Substitutions in a Nanobody Designed Against Immunity Protein 7

The target was immunity protein 7 of a polymorphic toxin system, possibly represented by a single domain.

Target sequence: MYQYHGWAVVIEGTGDEAGNGGKVNIYEKVKKYIEDLQPNVDVLDMKAINGQYHLWMTGLWNREPSSKFSPAEIMNNIGIIAPGSYGMLYVFNNEHPKHSNEFKVYVLARGNVEEKNDPFLSPLIPVVADDSDI

Starting nanobody, numbered sequentially along the chain: QVQLQESGGGLVEAGGSLRLSCLGSGLVSRIFAVGWFRQAPGKEREFVASIFRDDGDTNYADSVKGRFTISRDNAKNTVYLQMSSLKPEDTAVYYCAGALTTGGNVWGQGTQVTVSS

The predicted pose of the binder on its target:
Amino acid sequence: MYQYHGWAVVIEGTGDEAGNGGKVNIYEKVKKYIEDLQPNVDVLDMKAINGQYHLWMTGLWNREPSSKFSPAEIMNNIGIIAPGSYGMLYVFNNEHPKHSNEFKVYVLARGNVEEKNDPFLSPLIPVVADDSDI
Amino acid sequence: QVQLQESGGGLVEAGGSLRLSCLGSGLVSRIFAVGWFRQAPGKEREFVASIFRDDGDTNYADSVKGRFTISRDNAKNTVYLQMSSLKPEDTAVYYCAGALTTGGNVWGQGTQVTVSS
Repeated sequence: MYQYHGWAVVIEGTGDEAGNGGKVNIYEKVKKYIEDLQPNVDVLDMKAINGQYHLWMTGLWNREPSSKFSPAEIMNNIGIIAPGSYGMLYVFNNEHPKHSNEFKVYVLARGNVEEKNDPFLSPLIPVVADDSDI
Repeated sequence: QVQLQESGGGLVEAGGSLRLSCLGSGLVSRIFAVGWFRQAPGKEREFVASIFRDDGDTNYADSVKGRFTISRDNAKNTVYLQMSSLKPEDTAVYYCAGALTTGGNVWGQGTQVTVSS
């Protein structure tokens, strides 16, 4: 089982050096990137809300997807495309060799995606005292 | 099969200039955007500048606007970062990264830039 929940605020760049009509349209570039992915994933959507663009992703797969559909790699590419964006991604993979009962957290900020341990929801399946006797 | 290799790093005095290069090899047509990132010791990696392959649109971090210029030479499969008015705070390992049309991304191994005061 591989599940993920993520969101980002995609910030359209206001300045460019190309002139009056050369403003970078970050929304269109991110939209073009995700359109190729959308038919092959459960949820990957983006909407304009009050001059900001909100992106969300969620899915439930039998196992970890290939690099093309990896939610962490999608967040990395959003950081390259739209470096002002920020967001968060929670991933749970019960086939992970060391972290089969934990979320991994990916934080998008300043074009960078950093992996962190989850202090809030992990472990997903609580360890009960009866399971730990002897 | 896309690879990126940075070059042009080194030691430079404050106020000086350097030009970094990001050479692409392999299936470089899959790269639709290239970004420069930097990481100082003990800090998170941060965005510096980016350029889109098809239209040459650029973005810059506020900390480098007016000092750094990103450019491309598609015939040479190379993206450049011209750094001017360098400050000690610009000291970092600089990485280039490519976003791929096929999904995923590729990173170079980095080049060290050291700015002495």

All structures and binding effects described here were computed rather than measured, and remain predictions however plausible they appear.

The first trial, F32R in CDR1, was predicted to impair binding severely. The nanobody's F32 had rested against target Y33 and I81, whereas the arginine variant could not be placed reliably on the target. An aromatic ring suits these largely nonpolar neighbors, and a flexible, charged side chain probably covered them poorly, especially with target K29 and K32 nearby. The starting design was retained.

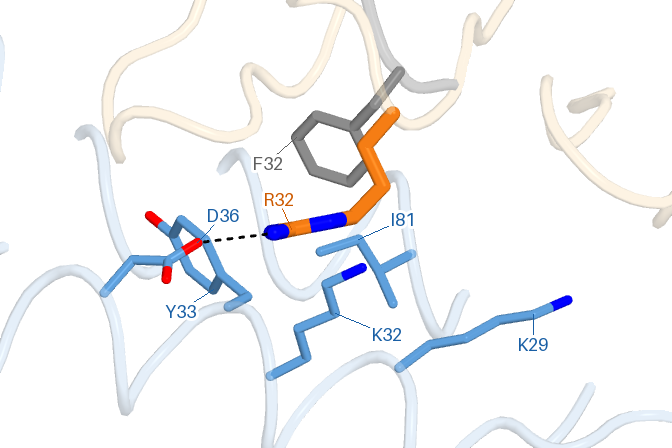
F32R among target K29, K32, Y33, D36 and I81, with the old side chain in gray, the new one in orange and target residues in blue. In every panel, a dashed line is a polar contact in that particular model; the description keeps to bonds found in a majority of the models.

With F52Q + N105K, computed binding went down sharply, and the pair was discarded. In CDR2, F52 had lain against target K29 and I81, while in CDR3, N105 had hydrogen bonded to target E73 and N77. No dependable binding geometry emerged for the variant. Glutamine offers less nonpolar surface than phenylalanine, and lysine cannot both donate and accept hydrogen bonds as an amide does, so either change could have been responsible.

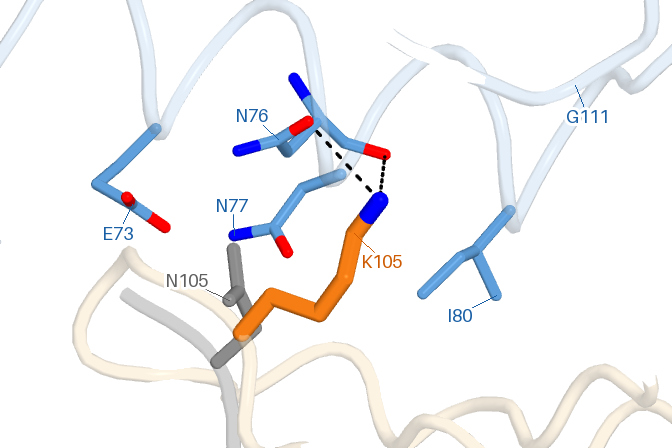
N105K beside target E73, N76, N77, I80 and G111.

D57G, in CDR2, made the modelled interaction stronger. The aspartate had formed a salt bridge with target K29, whereas the glycine only grazed target E17, A18 and V24. However, the nanobody's D54 now paired with K29, F52 reached target V24, and N59 met target P83. The lysine thus still had an acidic partner, and removing a side chain may have let the loop settle more favorably. This variant became the best design so far.

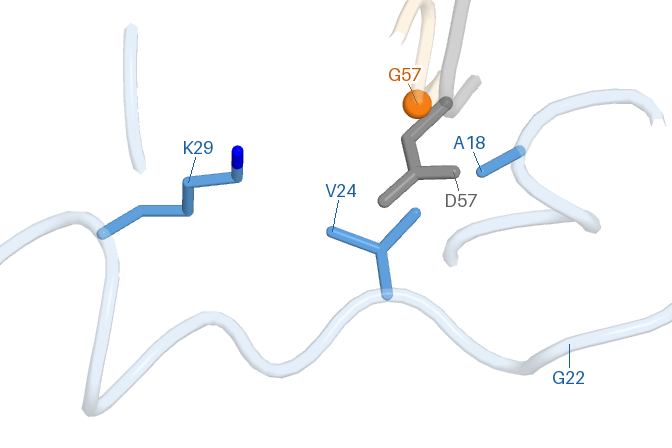
D57G near target A18, G22, V24 and K29.

V28T left computed binding essentially unchanged and was not kept. Neither valine nor threonine made lasting contact with the target from this CDR1 position, which is consistent with the neutral result. Farther away, the nanobody's framework residues R45 and F47 gained contacts with target N112 and G111, respectively, without evident benefit.

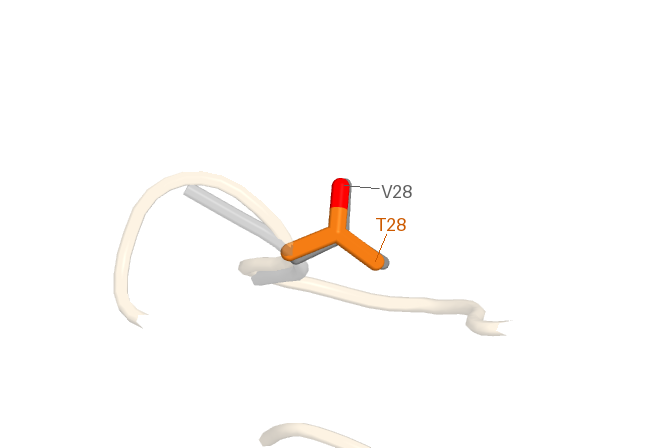
V28T, with no target residue near enough to be shown.

The pair A33V + T58L underperformed in silico and was dropped. In CDR1, A33 had lightly touched target I80, and valine extended this only to a faint contact with I81. In CDR2, T58 had skirted target G15, D16, E17 and V24, of which leucine retained only V24. The nanobody gained a salt bridge from E44 to target R110 and a contact from N105 to target I80, but F32 parted from target K29 and N59 from target P83. The larger hydrophobic side chains may have disturbed the fit of their neighbors, although their separate effects were unknown.

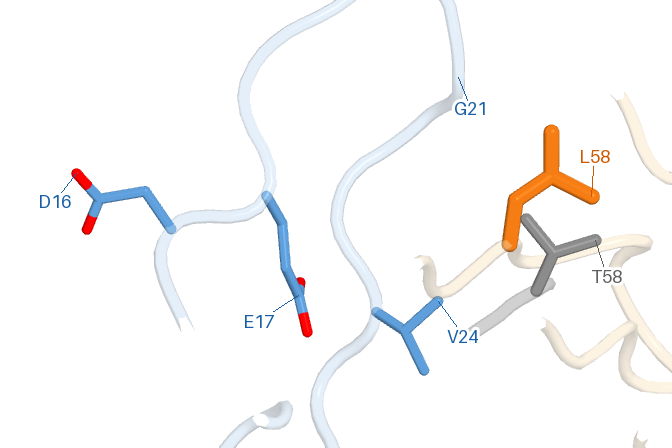
T58L alongside target D16, E17, G21 and V24.

F52W + T101I was far less likely to bind, by the model, and was rejected. By this stage the nanobody's F52 nestled among target V24, I26, K29 and I81, while T101 in CDR3 made only marginal contact with target D36. The variant's position on the target was too uncertain to interpret. Tryptophan may have been too large for the space that phenylalanine filled, but a contribution from the isoleucine could not be excluded.

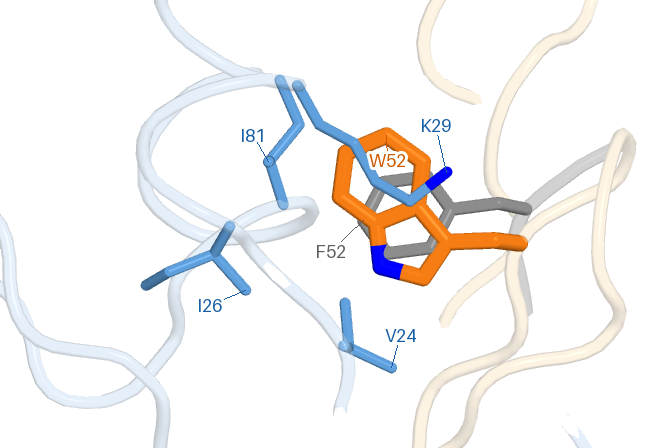
F52W with target V24, I26, K29 and I81.

R30E + G104R was predicted to improve binding. Position 30 in CDR1 had no persistent target contact before or after. In CDR3, G104 had offered only a backbone hydrogen bond to target N77. Arginine preserved that bond, formed a salt bridge with target E73, lay along F69 and E73, and hydrogen bonded to the backbone of S67. Elsewhere, the nanobody's R45, F47 and S50 gained contacts with target N112, G111 and I80, respectively, while N105 lost a hydrogen bond to E73. The long, positive side chain appeared well matched to this acidic and aromatic patch, but it was never tested apart from R30E, whose charge reversal might also have mattered. Both substitutions joined D57G in the best design so far.

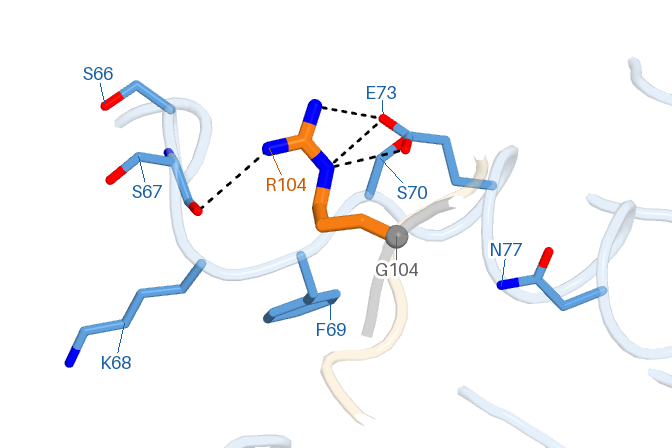
G104R beside target S66, S67, K68, F69, S70, E73 and N77.

Combining F52N + G98P weakened the modelled interaction greatly, and neither was carried forward. The nanobody's F52 had occupied the site formed by target V24, I26, K29 and I81, and G98 in CDR3 had brushed target N77 and I80. The variant yielded no trustworthy complex. A small, polar asparagine would be expected to cover the hydrophobic site poorly, while proline could have distorted the backbone near the base of CDR3.

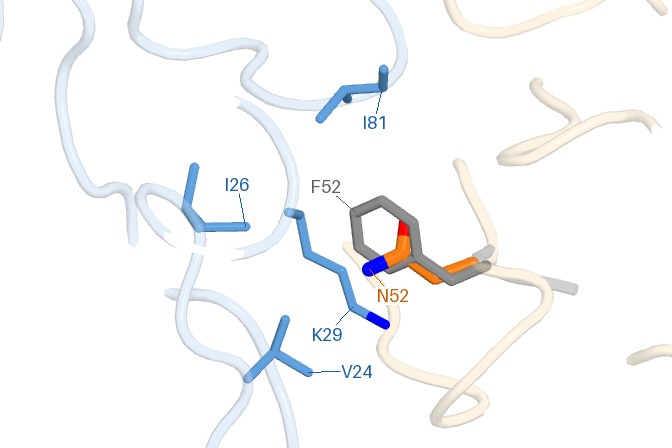
F52N near target V24, I26, K29 and I81, with the variant superimposed on the earlier design's pose.

T102A, in CDR3, made no appreciable difference to predicted binding. Threonine and alanine both sat at the fringe of target L37, K68 and F69, suggesting that the threonine side chain contributed little. The nanobody's G103 traded a backbone hydrogen bond with target N77 for one with S70, and R104 also met S70, while N105 lost its close fit against target N76 and N77. These changes apparently balanced, and T102 was kept.

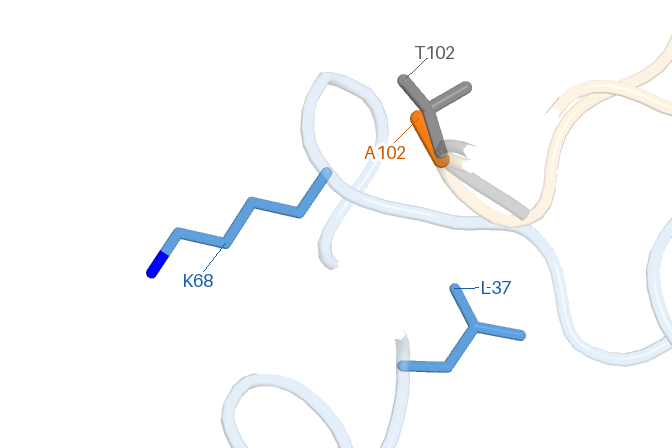
T102A near target L37 and K68.

F32Y performed about as well in silico as the best design so far, which it did not replace. The nanobody's phenylalanine had contacted target K29, K32, Y33 and I81. Tyrosine stayed against K32, Y33 and I81 and formed a hydrogen bond to the backbone of K29. Set beside F32R, this suggested that the aromatic ring was the important feature, with a hydroxyl tolerated but offering no net advantage.

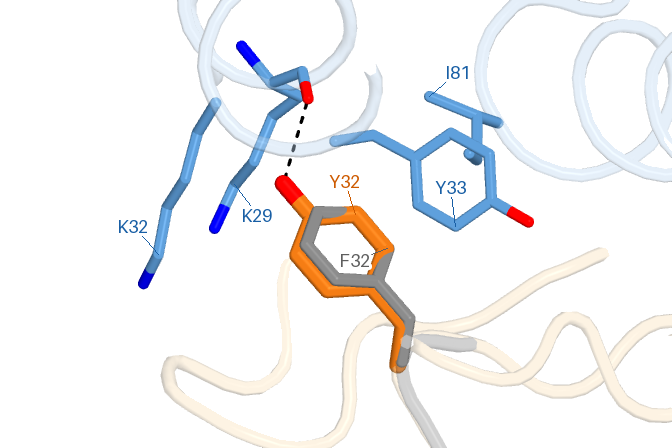
F32Y among target K29, K32, Y33 and I81.

Computed binding fell steeply with D55L + R104K, and the pair was set aside. In CDR2, D55 had formed a salt bridge with target K29, while R104 in CDR3 had engaged target S67, F69, E73 and N77. The variant could not be positioned with any certainty. Leucine cannot pair with a charged lysine, and lysine at position 104 keeps the charge of arginine but lacks its flat, multiply hydrogen-bonding head. Either loss, or both, could explain the decline.

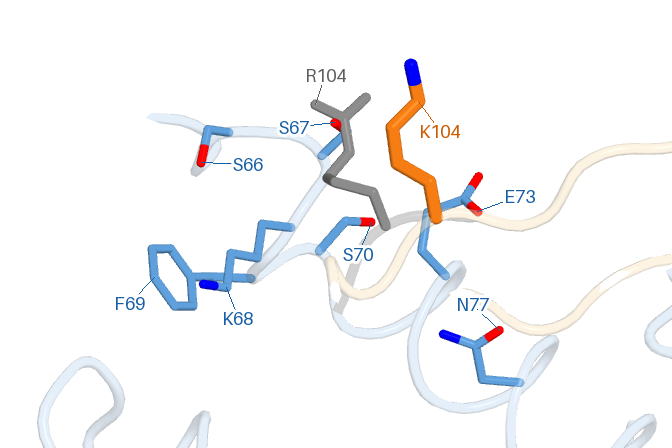
R104K beside target S66, S67, K68, F69, S70, E73 and N77.

T58K had little effect on the modelled interaction and was not adopted. Where the nanobody's threonine had only skimmed target G15, D16, E17 and V24, the lysine residue formed backbone-to-backbone hydrogen bonds with D16 and E17. Its positive charge found no salt bridge despite these acidic neighbors, and R104 lost some contact with target E73. A longer side chain was thus tolerated here without apparent reward.

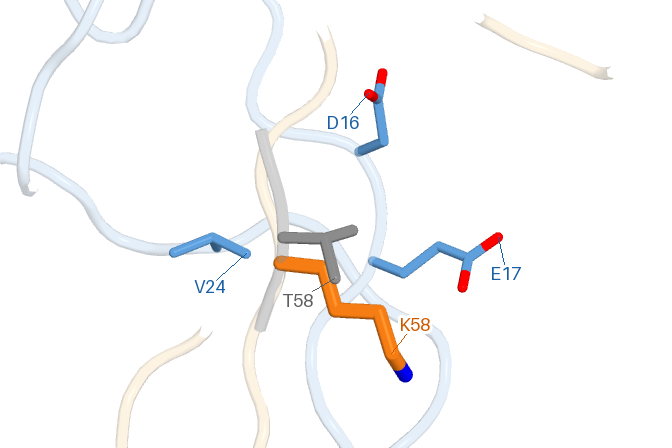
T58K alongside target D16, E17 and V24.

L100R, in CDR3, was predicted to impair binding substantially, so the leucine stayed. The backbone of L100 had hydrogen bonded to target Y33, whereas that of R100 bonded to target N77. The nanobody's F32 lost contact with target K29 and K32, and F47 with target G111, although E44 and F47 gained polar interactions with target R110. Since the leucine had bonded through its backbone, its side chain may have served to shape CDR3, and the loss probably reflected a wider rearrangement.

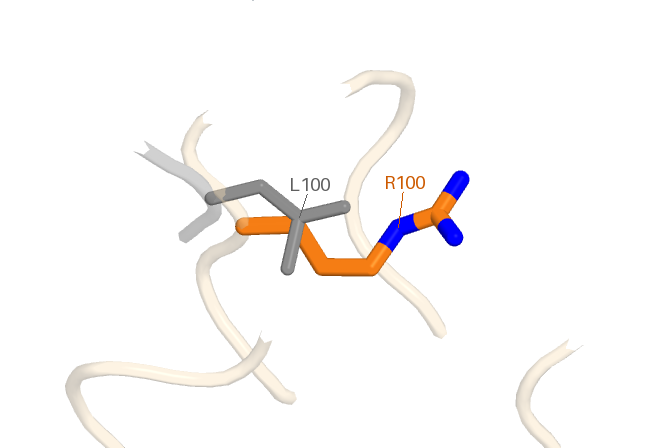
L100R, with no target residue within range of the view.

A97F made the nanobody much less likely to bind, by the model, and was also rejected. At the base of CDR3, alanine had only just reached target I80, and phenylalanine pressed against it more fully. However, the nanobody's F32 left target K29, K32 and Y33 for N77, while N59 gained a hydrogen bond to the backbone of target I81. The bulky ring seemed to gain local contact at the cost of displacing CDR1 from its site.

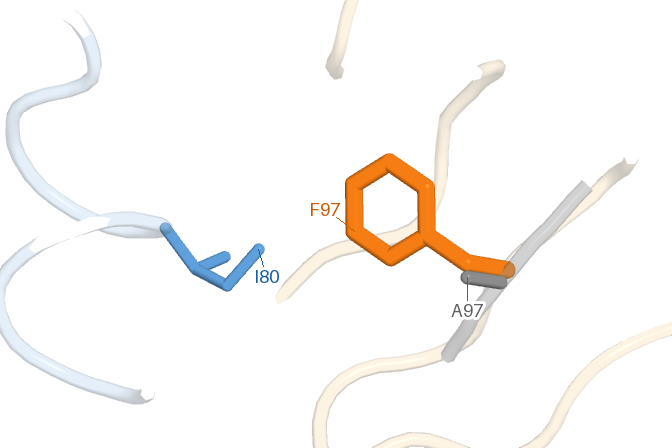
A97F next to target I80, with the old nanobody superimposed on the new pose.

F52W + G56R, both in CDR2, underperformed by a wide margin in silico and was abandoned. F52 had fitted against target V24, I26, K29 and I81, and G56 had passed close to target A18. No reliable arrangement was found for the variant. Tryptophan had now accompanied a large loss with different partners, which implicated it without isolating it. Arginine might also have restricted the loop or been repelled by target K29.

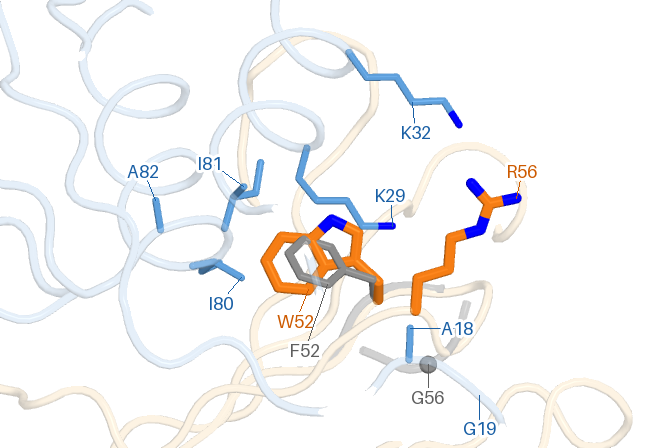
F52W + G56R near target A18, G19, K29, K32, I80, I81 and A82, with the variant superimposed on the earlier design's pose.

For G103T + R104K in CDR3, the modelled interaction became much weaker, and the best design so far stood. Threonine lost the backbone hydrogen bond from G103 to target N77, keeping only slight contact with S67 and N77. Lysine still leaned on target E73 but lacked the arginine's salt bridge, hydrogen bonds and contact with F69. The nanobody shifted, bringing A99 against target I81 and N105 against I80, while F47 left target G111 and S50 left I80. Positive charge alone may not suffice at position 104, although the loss of glycine's flexibility could also have been responsible.

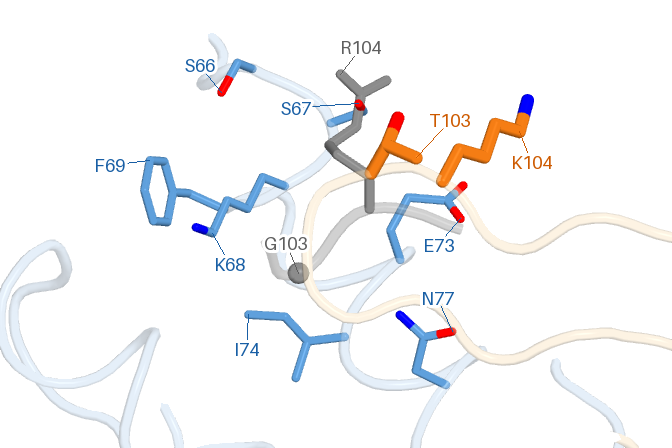
G103T + R104K beside target S66, S67, K68, F69, E73, I74 and N77.

The best design overall carried R30E + D57G + G104R. Its predicted binding was far stronger than that of the starting nanobody, and its interface was modelled with confidence.

Final nanobody: QVQLQESGGGLVEAGGSLRLSCLGSGLVSEIFAVGWFRQAPGKEREFVASIFRDDGGTNYADSVKGRFTISRDNAKNTVYLQMSSLKPEDTAVYYCAGALTTGRNVWGQGTQVTVSS

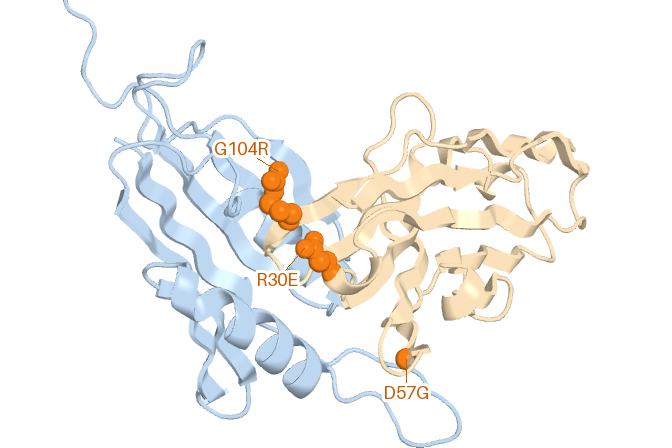
The final complex, with the target in pale blue, the nanobody in pale orange and side chains that differ from the start as orange spheres.

Taken together, the predictions favored a nanobody that covered target I80, I81 and their neighbors with closely fitting nonpolar groups. Position 32 suited phenylalanine or tyrosine against target Y33 and I81. Position 52 was best left as phenylalanine against target V24, I26, K29 and I81, although every alternative was tested with another substitution. Framework residues F37, R45 and F47 extended the interface across target I80, P83, G111 and N112. Around this core, the favored design placed acidic D54 and D55 by target K29, glycine at 57, arginine at 104 by target E73 and F69, and G103 and N105 within hydrogen-bonding reach of target N77. Positions 28, 58 and 102 each tolerated a change without predicted gain. The predictions argued against arginine at 32 or 100 and a bulky ring at 97 and, less conclusively, against polar or larger residues at 52 and lysine at 104.